# Shaping a minibinder against a bacterial glutathione peroxidase

The target is a bacterial glutathione peroxidase, and the binder is an 89-residue miniprotein. Nothing here is measured in a lab: every structure and every effect comes from computer prediction.

Target sequence: MMSIYQFSVMDSQANPVSLSQYQGKVLLIVNTATGCGFTPQYEQLEQLYQTFHQQGFDILDFPCNQFGNQAPESNAEIQSFCQLNYHTSFTTFAKIDVNGPHASPLFEYLKKAKGGLLIKDIKWNFTKFLINQQGEVVKRYAPTTTPLAIKKEIQQLLANKKIT

Starting binder: MSLRRELTDEELKEIEDEIKDKYGVKVNVDEEYDDGENEADPYLVGIIIIAEKPDLDEDEVREIVKKVMKKYGVSVKKVTIAYHPPVVQ

Predicted complex (target, then binder):
Amino acid sequence: MMSIYQFSVMDSQANPVSLSQYQGKVLLIVNTATGCGFTPQYEQLEQLYQTFHQQGFDILDFPCNQFGNQAPESNAEIQSFCQLNYHTSFTTFAKIDVNGPHASPLFEYLKKAKGGLLIKDIKWNFTKFLINQQGEVVKRYAPTTTPLAIKKEIQQLLANKKIT
Amino acid sequence: MSLRRELTDEELKEIEDEIKDKYGVKVNVDEEYDDGENEADPYLVGIIIIAEKPDLDEDEVREIVKKVMKKYGVSVKKVTIAYHPPVVQ
Repeated sequence: MMSIYQFSVMDSQANPVSLSQYQGKVLLIVNTATGCGFTPQYEQLEQLYQTFHQQGFDILDFPCNQFGNQAPESNAEIQSFCQLNYHTSFTTFAKIDVNGPHASPLFEYLKKAKGGLLIKDIKWNFTKFLINQQGEVVKRYAPTTTPLAIKKEIQQLLANKKIT
Repeated sequence: MSLRRELTDEELKEIEDEIKDKYGVKVNVDEEYDDGENEADPYLVGIIIIAEKPDLDEDEVREIVKKVMKKYGVSVKKVTIAYHPPVVQ
């Protein structure tokens, strides 16, 4: 597998979504939890989305309950929380596992991809993966890296011509 | 001081276990690295301690990290301690 476009994920309504629809876009893929003390990062994620979406940027939000049991709600409740409390405009998908025997195939791919020499499990909520316009992982960011700290790298990817 | 290699999940877990053994507190430990401009030259720049509550002695936590890293011959540039208390509704 050479890119993320080979994967399908479930949206919050349990409908399959092929990631091939994101071809040509810069993406930020994030595992999140609505009960986490890092939830103020939703505001910065929305700021990135508003700044760059029209230029070909999207954010793919994947709720995960594996860290501190901080996302126990249903998918519908999680979506309502994000919209009501942080006014997010980007897509929140169905809750997934990111580690262990039931981990999402997408996240198994992300953990193996460029960004480090070793395959590393996801360590906490709000781990982030930057994806280029060819669906390749550019970089992995620790939970403590704020979304706005990634702004320059997003700008650089968007300013470059499409890399073939 | 710059770190010379990435840590394994087992080495990161040892830091978690040492903190749990000493304080009875579960933390998660992540790493931050600079991969330079190619994959062959990544540098570990820091250790991130992710804790729920700010009731850890941060100087002692930093010493635990240094002790474990010294055991493996790895130098750490910085230790960041981040707190993630549950959101109160």

The binder lays three strands against the target's surface loops. Its Asn28, Ile50 and His84 rest on the target's Trp124, while its Ile48 and Ala82 meet Thr144 and Phe38. Nearby, binder Glu6 and Glu31 form salt bridges with target Lys120, and binder Asp9 forms one with Lys123. In the binder's tail, Val87 makes a backbone hydrogen bond with target Gly35.

Each mutant is built on, and compared with, the parent sequence, meaning the best design so far.

## 1. H84D

H84D gives a better predicted binder and enters the parent sequence. The histidine only packs against target Trp124. Aspartate keeps that contact, touches Cys36, and hydrogen-bonds to Trp124, Gln70 and the backbone of Gly37. A short carboxylate seems well suited to this cluster of donors. The binder's tail also trades target Gly35 for Gly68 and Gln70, while its Glu6 loses the bridge to Lys120.

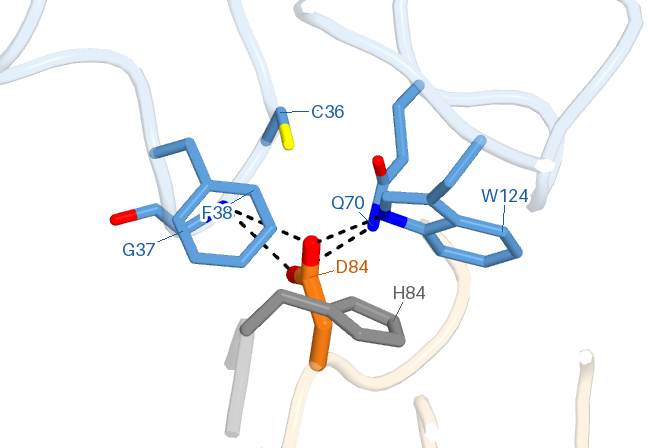
H84D beside Cys36, Gly37, Gln70 and Trp124, with the old side chain gray, the new one orange and target residues blue. Here and below, any dashes link polar atoms that lie close in one sampled model; only those that persist from model to model count as bonds in the text.

## 2. Y33M, D35N, I50K

For this mutant, the predicted strength of binding shrinks sharply. Neutral Asn35 gives up the salt bridge that Asp35 makes with target Lys139, and Met33 finds no steady partner. Lys50 still lies on target Trp124, but brings a charge to a hydrophobic contact. The tail also releases target Gly68 and loses a hydrogen bond to Gln70. Any of the mutations could be responsible.

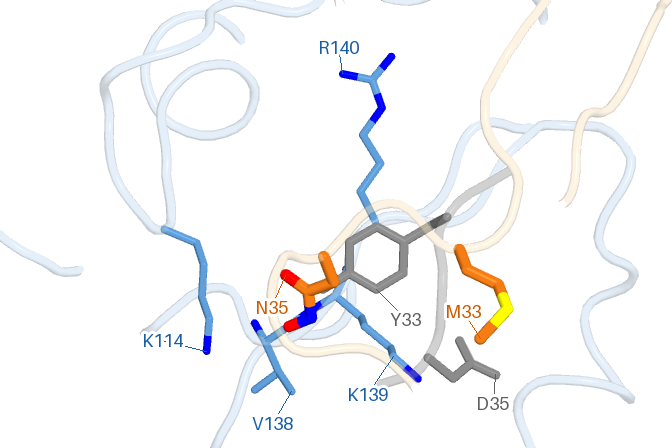
D35N and Y33M near target Lys139 and Arg140, with the old binder laid onto the new pose.

## 3. D9K, V87H

Predicted affinity after D9K and V87H stands far below that of the parent sequence, and no reliable binding arrangement emerges. Asp9 pairs with target Lys123 and packs on Lys120, so a lysine there plausibly meets repulsion. Histidine may also fit poorly where Val87 rests on target Asn69 and Gln70.

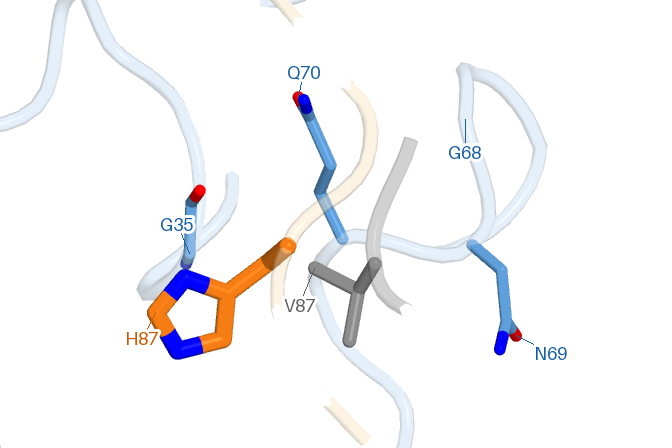
V87H beside target Gly68, Asn69 and Gln70.

## 4. E31K, D35R

Together, E31K and D35R are predicted to impair binding severely, leaving the binder's placement uncertain. In the parent, Glu31 bridges to target Lys120 and Asp35 to Lys139. Reversing both charges probably turns attraction into repulsion, though their separate costs are unknown.

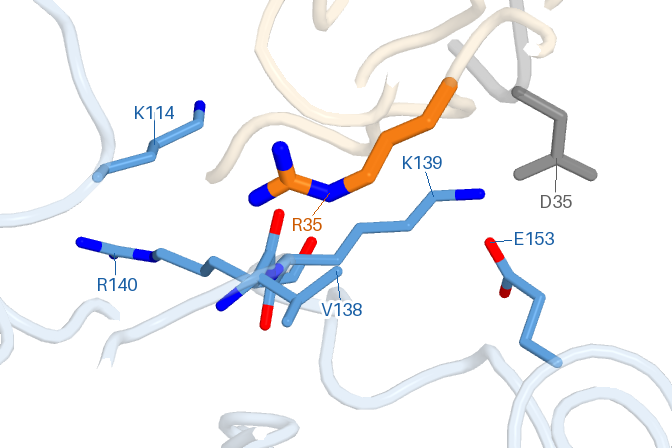
D35R near target Lys139 and Glu153, with the mutant laid onto the parent's pose.

## 5. D30W, I50Y, A82M

These mutations make a much worse predicted binder, which docks differently. Trp30 lies against target Phe38, Trp124 and Pro143, whereas Asp30 rests on Lys123. Tyr50 exchanges packing on target Trp124 for a hydrogen bond to Gln70, and Met82 presses on Phe38. The added bulk may be more than the original arrangement can hold.

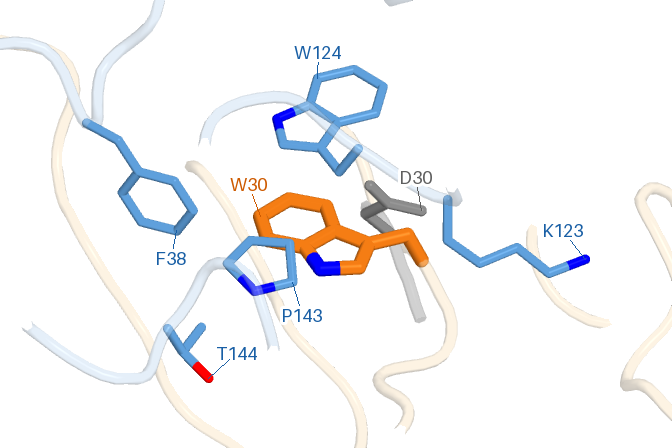
D30W among target Phe38, Lys123, Trp124 and Pro143, with the old binder laid onto the new pose.

## 6. A82S, V88P

With A82S and V88P, the computed strength of binding grows, and both are carried forward. Ser82 loses alanine's faint contact with target Phe38, while Pro88 just brushes Asn69, where valine had no steady contact. These small changes do not explain the gain. Proline might stiffen the tail, but neither mutation is tested alone.

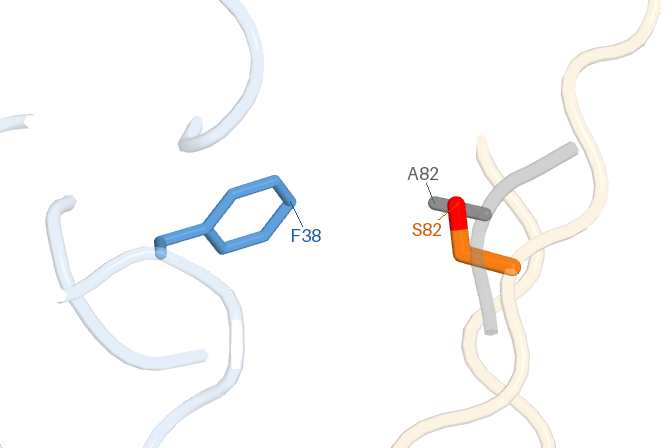
A82S beside target Phe38.

## 7. D9S, L12I, Q89K

Expected affinity for this mutant falls far below the parent's, with no trustworthy docked structure. Leu12 and Gln89 only graze the target, whereas Asp9 bridges to its Lys123 and hydrogen-bonds to the backbone of its Asp121. Serine cannot supply the charge, making D9S the likeliest suspect.

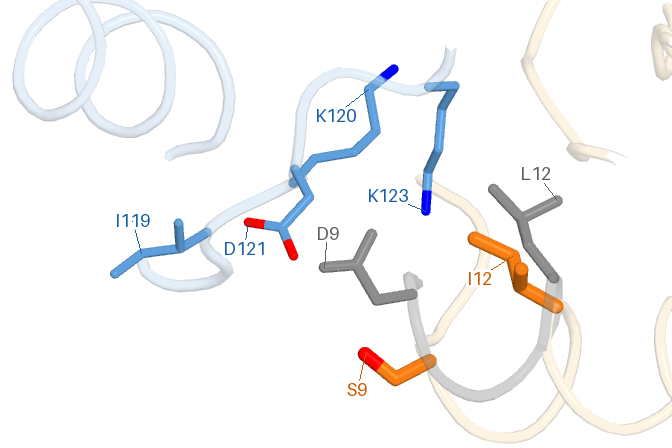
D9S and L12I near target Lys120, Asp121 and Lys123.

## 8. D30A

Introduced alone, D30A greatly impairs predicted binding. The binder adopts another pose, with Ala30 against target Trp124 instead of Lys123. Since this is the only mutation, Asp30 clearly matters to the prediction, perhaps through its shape or its negative charge near that lysine.

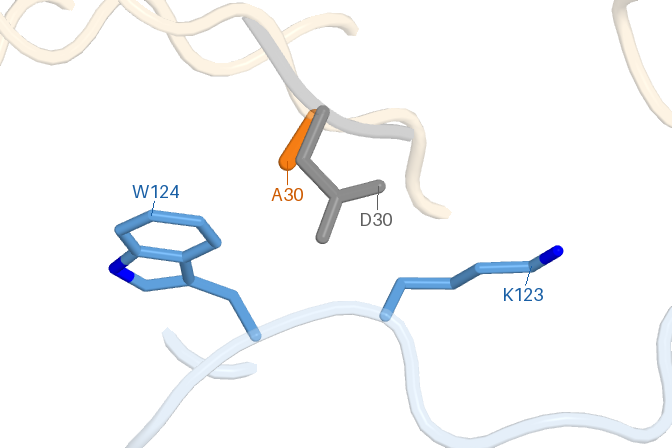
D30A near target Lys123 and Trp124, with the old binder laid onto the new pose.

## 9. N28E, E32N, D84S

The result is a far worse predicted binder with no well-defined position on the target. Glu32 makes only slight contact, but the other positions both meet target Trp124. Glutamate lacks the amide donor with which Asn28 may bond to the backbone of target Lys123, and serine probably cannot reproduce Asp84's hydrogen-bond network.

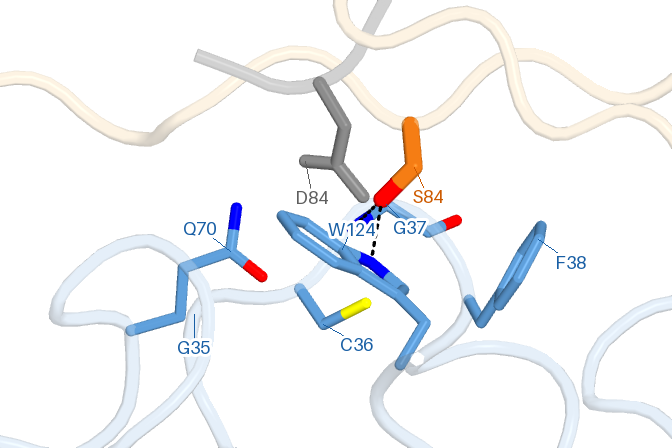
D84S among target Gly37, Gln70 and Trp124.

## 10. P85A, Q89E

For this pair, modelled binding weakens greatly. Ala85 loses the backbone hydrogen bond from Pro85 to target Gln70, and Glu89 has no lasting contact. Binder Pro86 and Val87 also let go of target Gly68, and Val87 loses its bond to Asn69. Proline's rigid ring may hold the tail in shape, although Q89E could contribute.

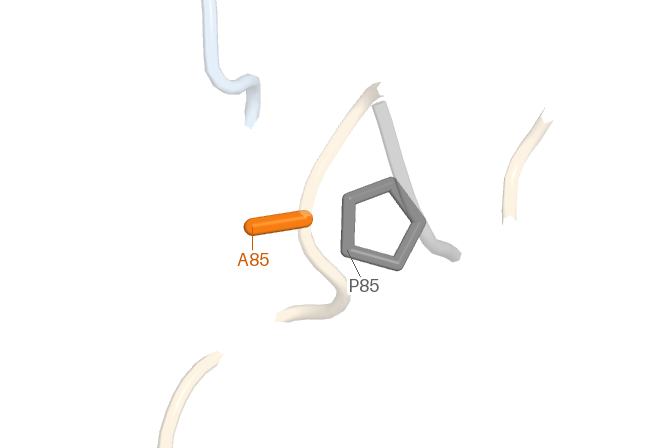
P85A, with the old binder laid onto the new pose and no target residue close enough to draw.

## 11. L7Y, D84L

Affinity after L7Y and D84L is predicted to lie well below the parent's, and no convincing complex forms. Leu7 hardly reaches target Lys120. The clearer loss is at position 84, where leucine's side chain cannot hydrogen-bond to target Gly37, Gln70 or Trp124.

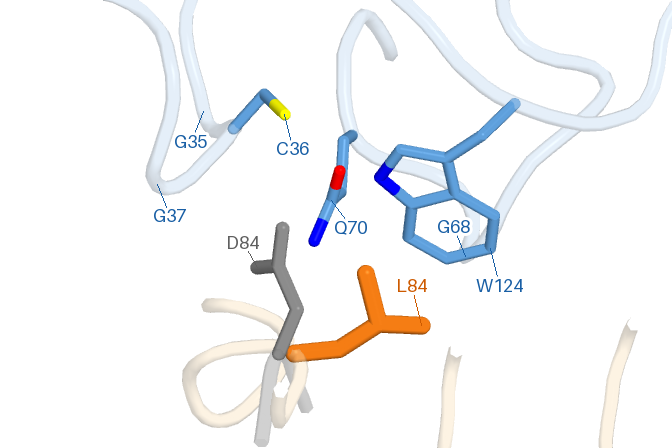
D84L among target Gly37, Gln70 and Trp124, with the mutant laid onto the parent's pose.

## 12. E6K, E31W, E32M

In combination, these mutations badly impair predicted binding, and the pose is left unresolved. Glu6 and Glu32 touch the target only lightly, but Glu31 pairs with its Lys120. Losing that bridge, and stripping negative charge from a face that meets lysines, is a plausible cause.

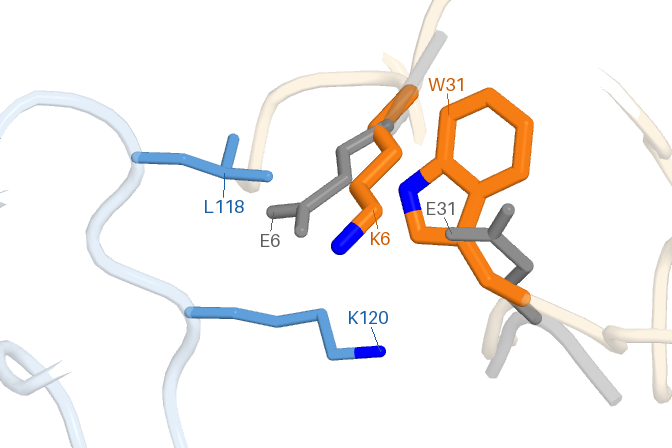
E6K and E31W near target Leu118 and Lys120.

## 13. D30L

D30L yields a much worse predicted binder. Leucine still packs on target Lys123 and adds Pro143, and binder Glu6 regains its bridge to Lys120, so the contacts alone do not explain the drop. With alanine also faring poorly, as does the mutant containing tryptophan, position 30 seems to need aspartate's charge or polarity.

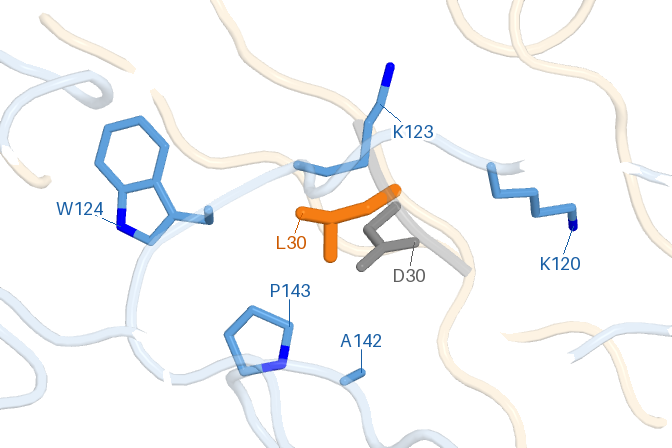
D30L beside target Lys123, Trp124 and Pro143.

## 14. L7D, N28L, E32Q

Here the expected strength of binding shrinks steeply, and the binder shifts. Asp7 settles on target Leu118, and Gln32 stays peripheral. Leu28 keeps the contact with target Trp124 but loses the hydrogen bond to Lys123's backbone, while binder Asp9 leaves Lys120 and Asp121. Asn28 may help keep this edge aligned, though its role is not isolated.

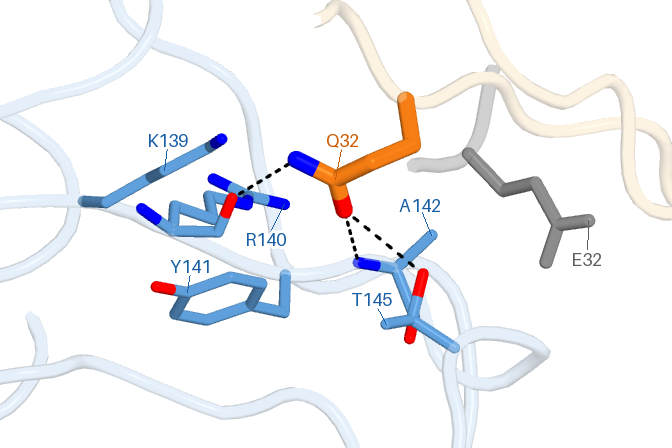
E32Q near target Ala142 and Thr145, with the old binder laid onto the new pose.

## 15. D84T, P85N, V87T

Computed affinity for this mutant sits far beneath that of the parent sequence. Thr84 packs on target Phe38 and Trp124 without aspartate's hydrogen bonds. Asn85 merely skims target Gly37 and Gln70, and Thr87 loses valine's hold on Gly68, Asn69 and Gln70. New packing elsewhere apparently cannot compensate for the loosened tail.

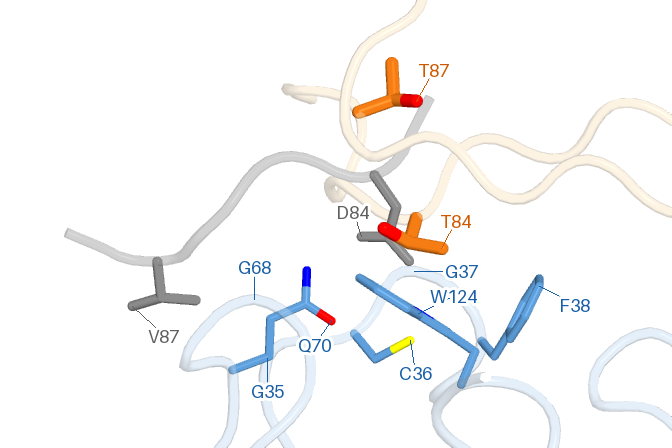
D84T and V87T near target Phe38, Gly68, Gln70 and Trp124.

## 16. Y33N, G36E, A51S

Together, these mutations improve predicted binding and are kept. None of the old residues holds a steady target contact. Now Asn33 grazes target Lys139, Glu36 grazes Lys152, and Ser51 remains out of contact, while binder Glu32 gains packing on Ala142. Extra negative charge near a lysine may help, but no single mutation can take the credit.

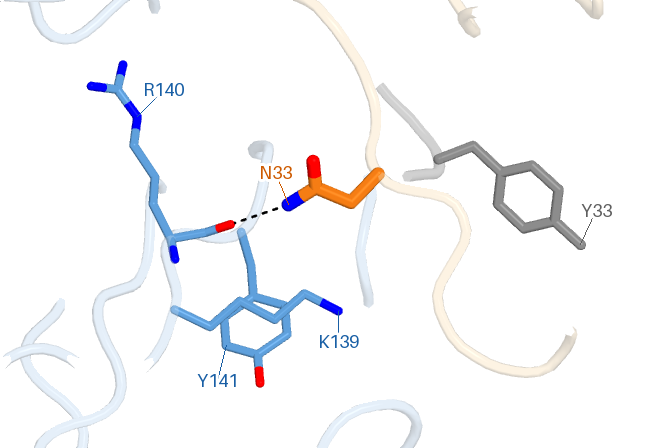
Y33N near target Lys139, Arg140 and Tyr141.

## What this target wants

The best design is mutant 16, which carries Y33N, G36E, A51S, A82S, H84D and V88P. Its interface is modelled with confidence, and it is predicted to bind far better than the starting binder.

Final binder: MSLRRELTDEELKEIEDEIKDKYGVKVNVDEENDDEENEADPYLVGIIIISEKPDLDEDEVREIVKKVMKKYGVSVKKVTISYDPPVPQ

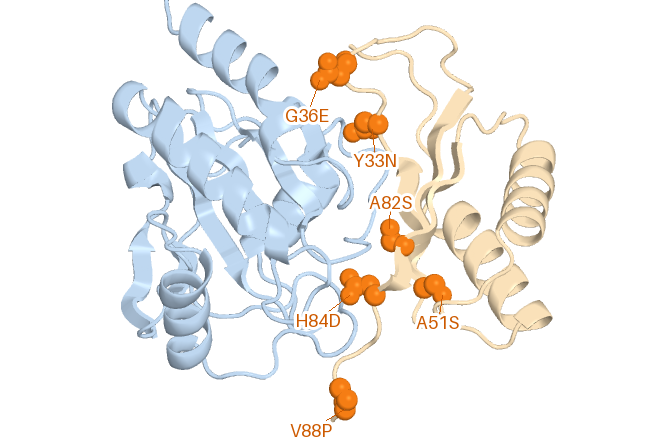
The final complex, with the target pale blue, the binder pale orange and side chains that differ from the start as orange spheres.

The predictions favor aspartate at binder position 84, hydrogen-bonding to target Gly37, Gln70 and Trp124, and at position 30, against Lys123. Single mutations support both choices.

Evidence for the rest comes from combined mutations and modelled contacts. It favors acids at binder positions 9, 31 and 35, facing target Lys123, Lys120 and Lys139, and a small amide at 28 to bond with Lys123's backbone. Binder Ile48 and Ile50 supply hydrophobic packing, the first on Pro143 and Thr144 and the second on Phe38 and Trp124. The tail's Pro85, Pro86 and Val87 lie along target Gly68 to Gln70, held largely by backbone hydrogen bonds.

The predictions argue against neutralizing or reversing the acids that face those lysines, trading hydrogen bonds for hydrophobic bulk around Trp124, or loosening the tail. Extra packing does not rescue mutants that give up these polar contacts.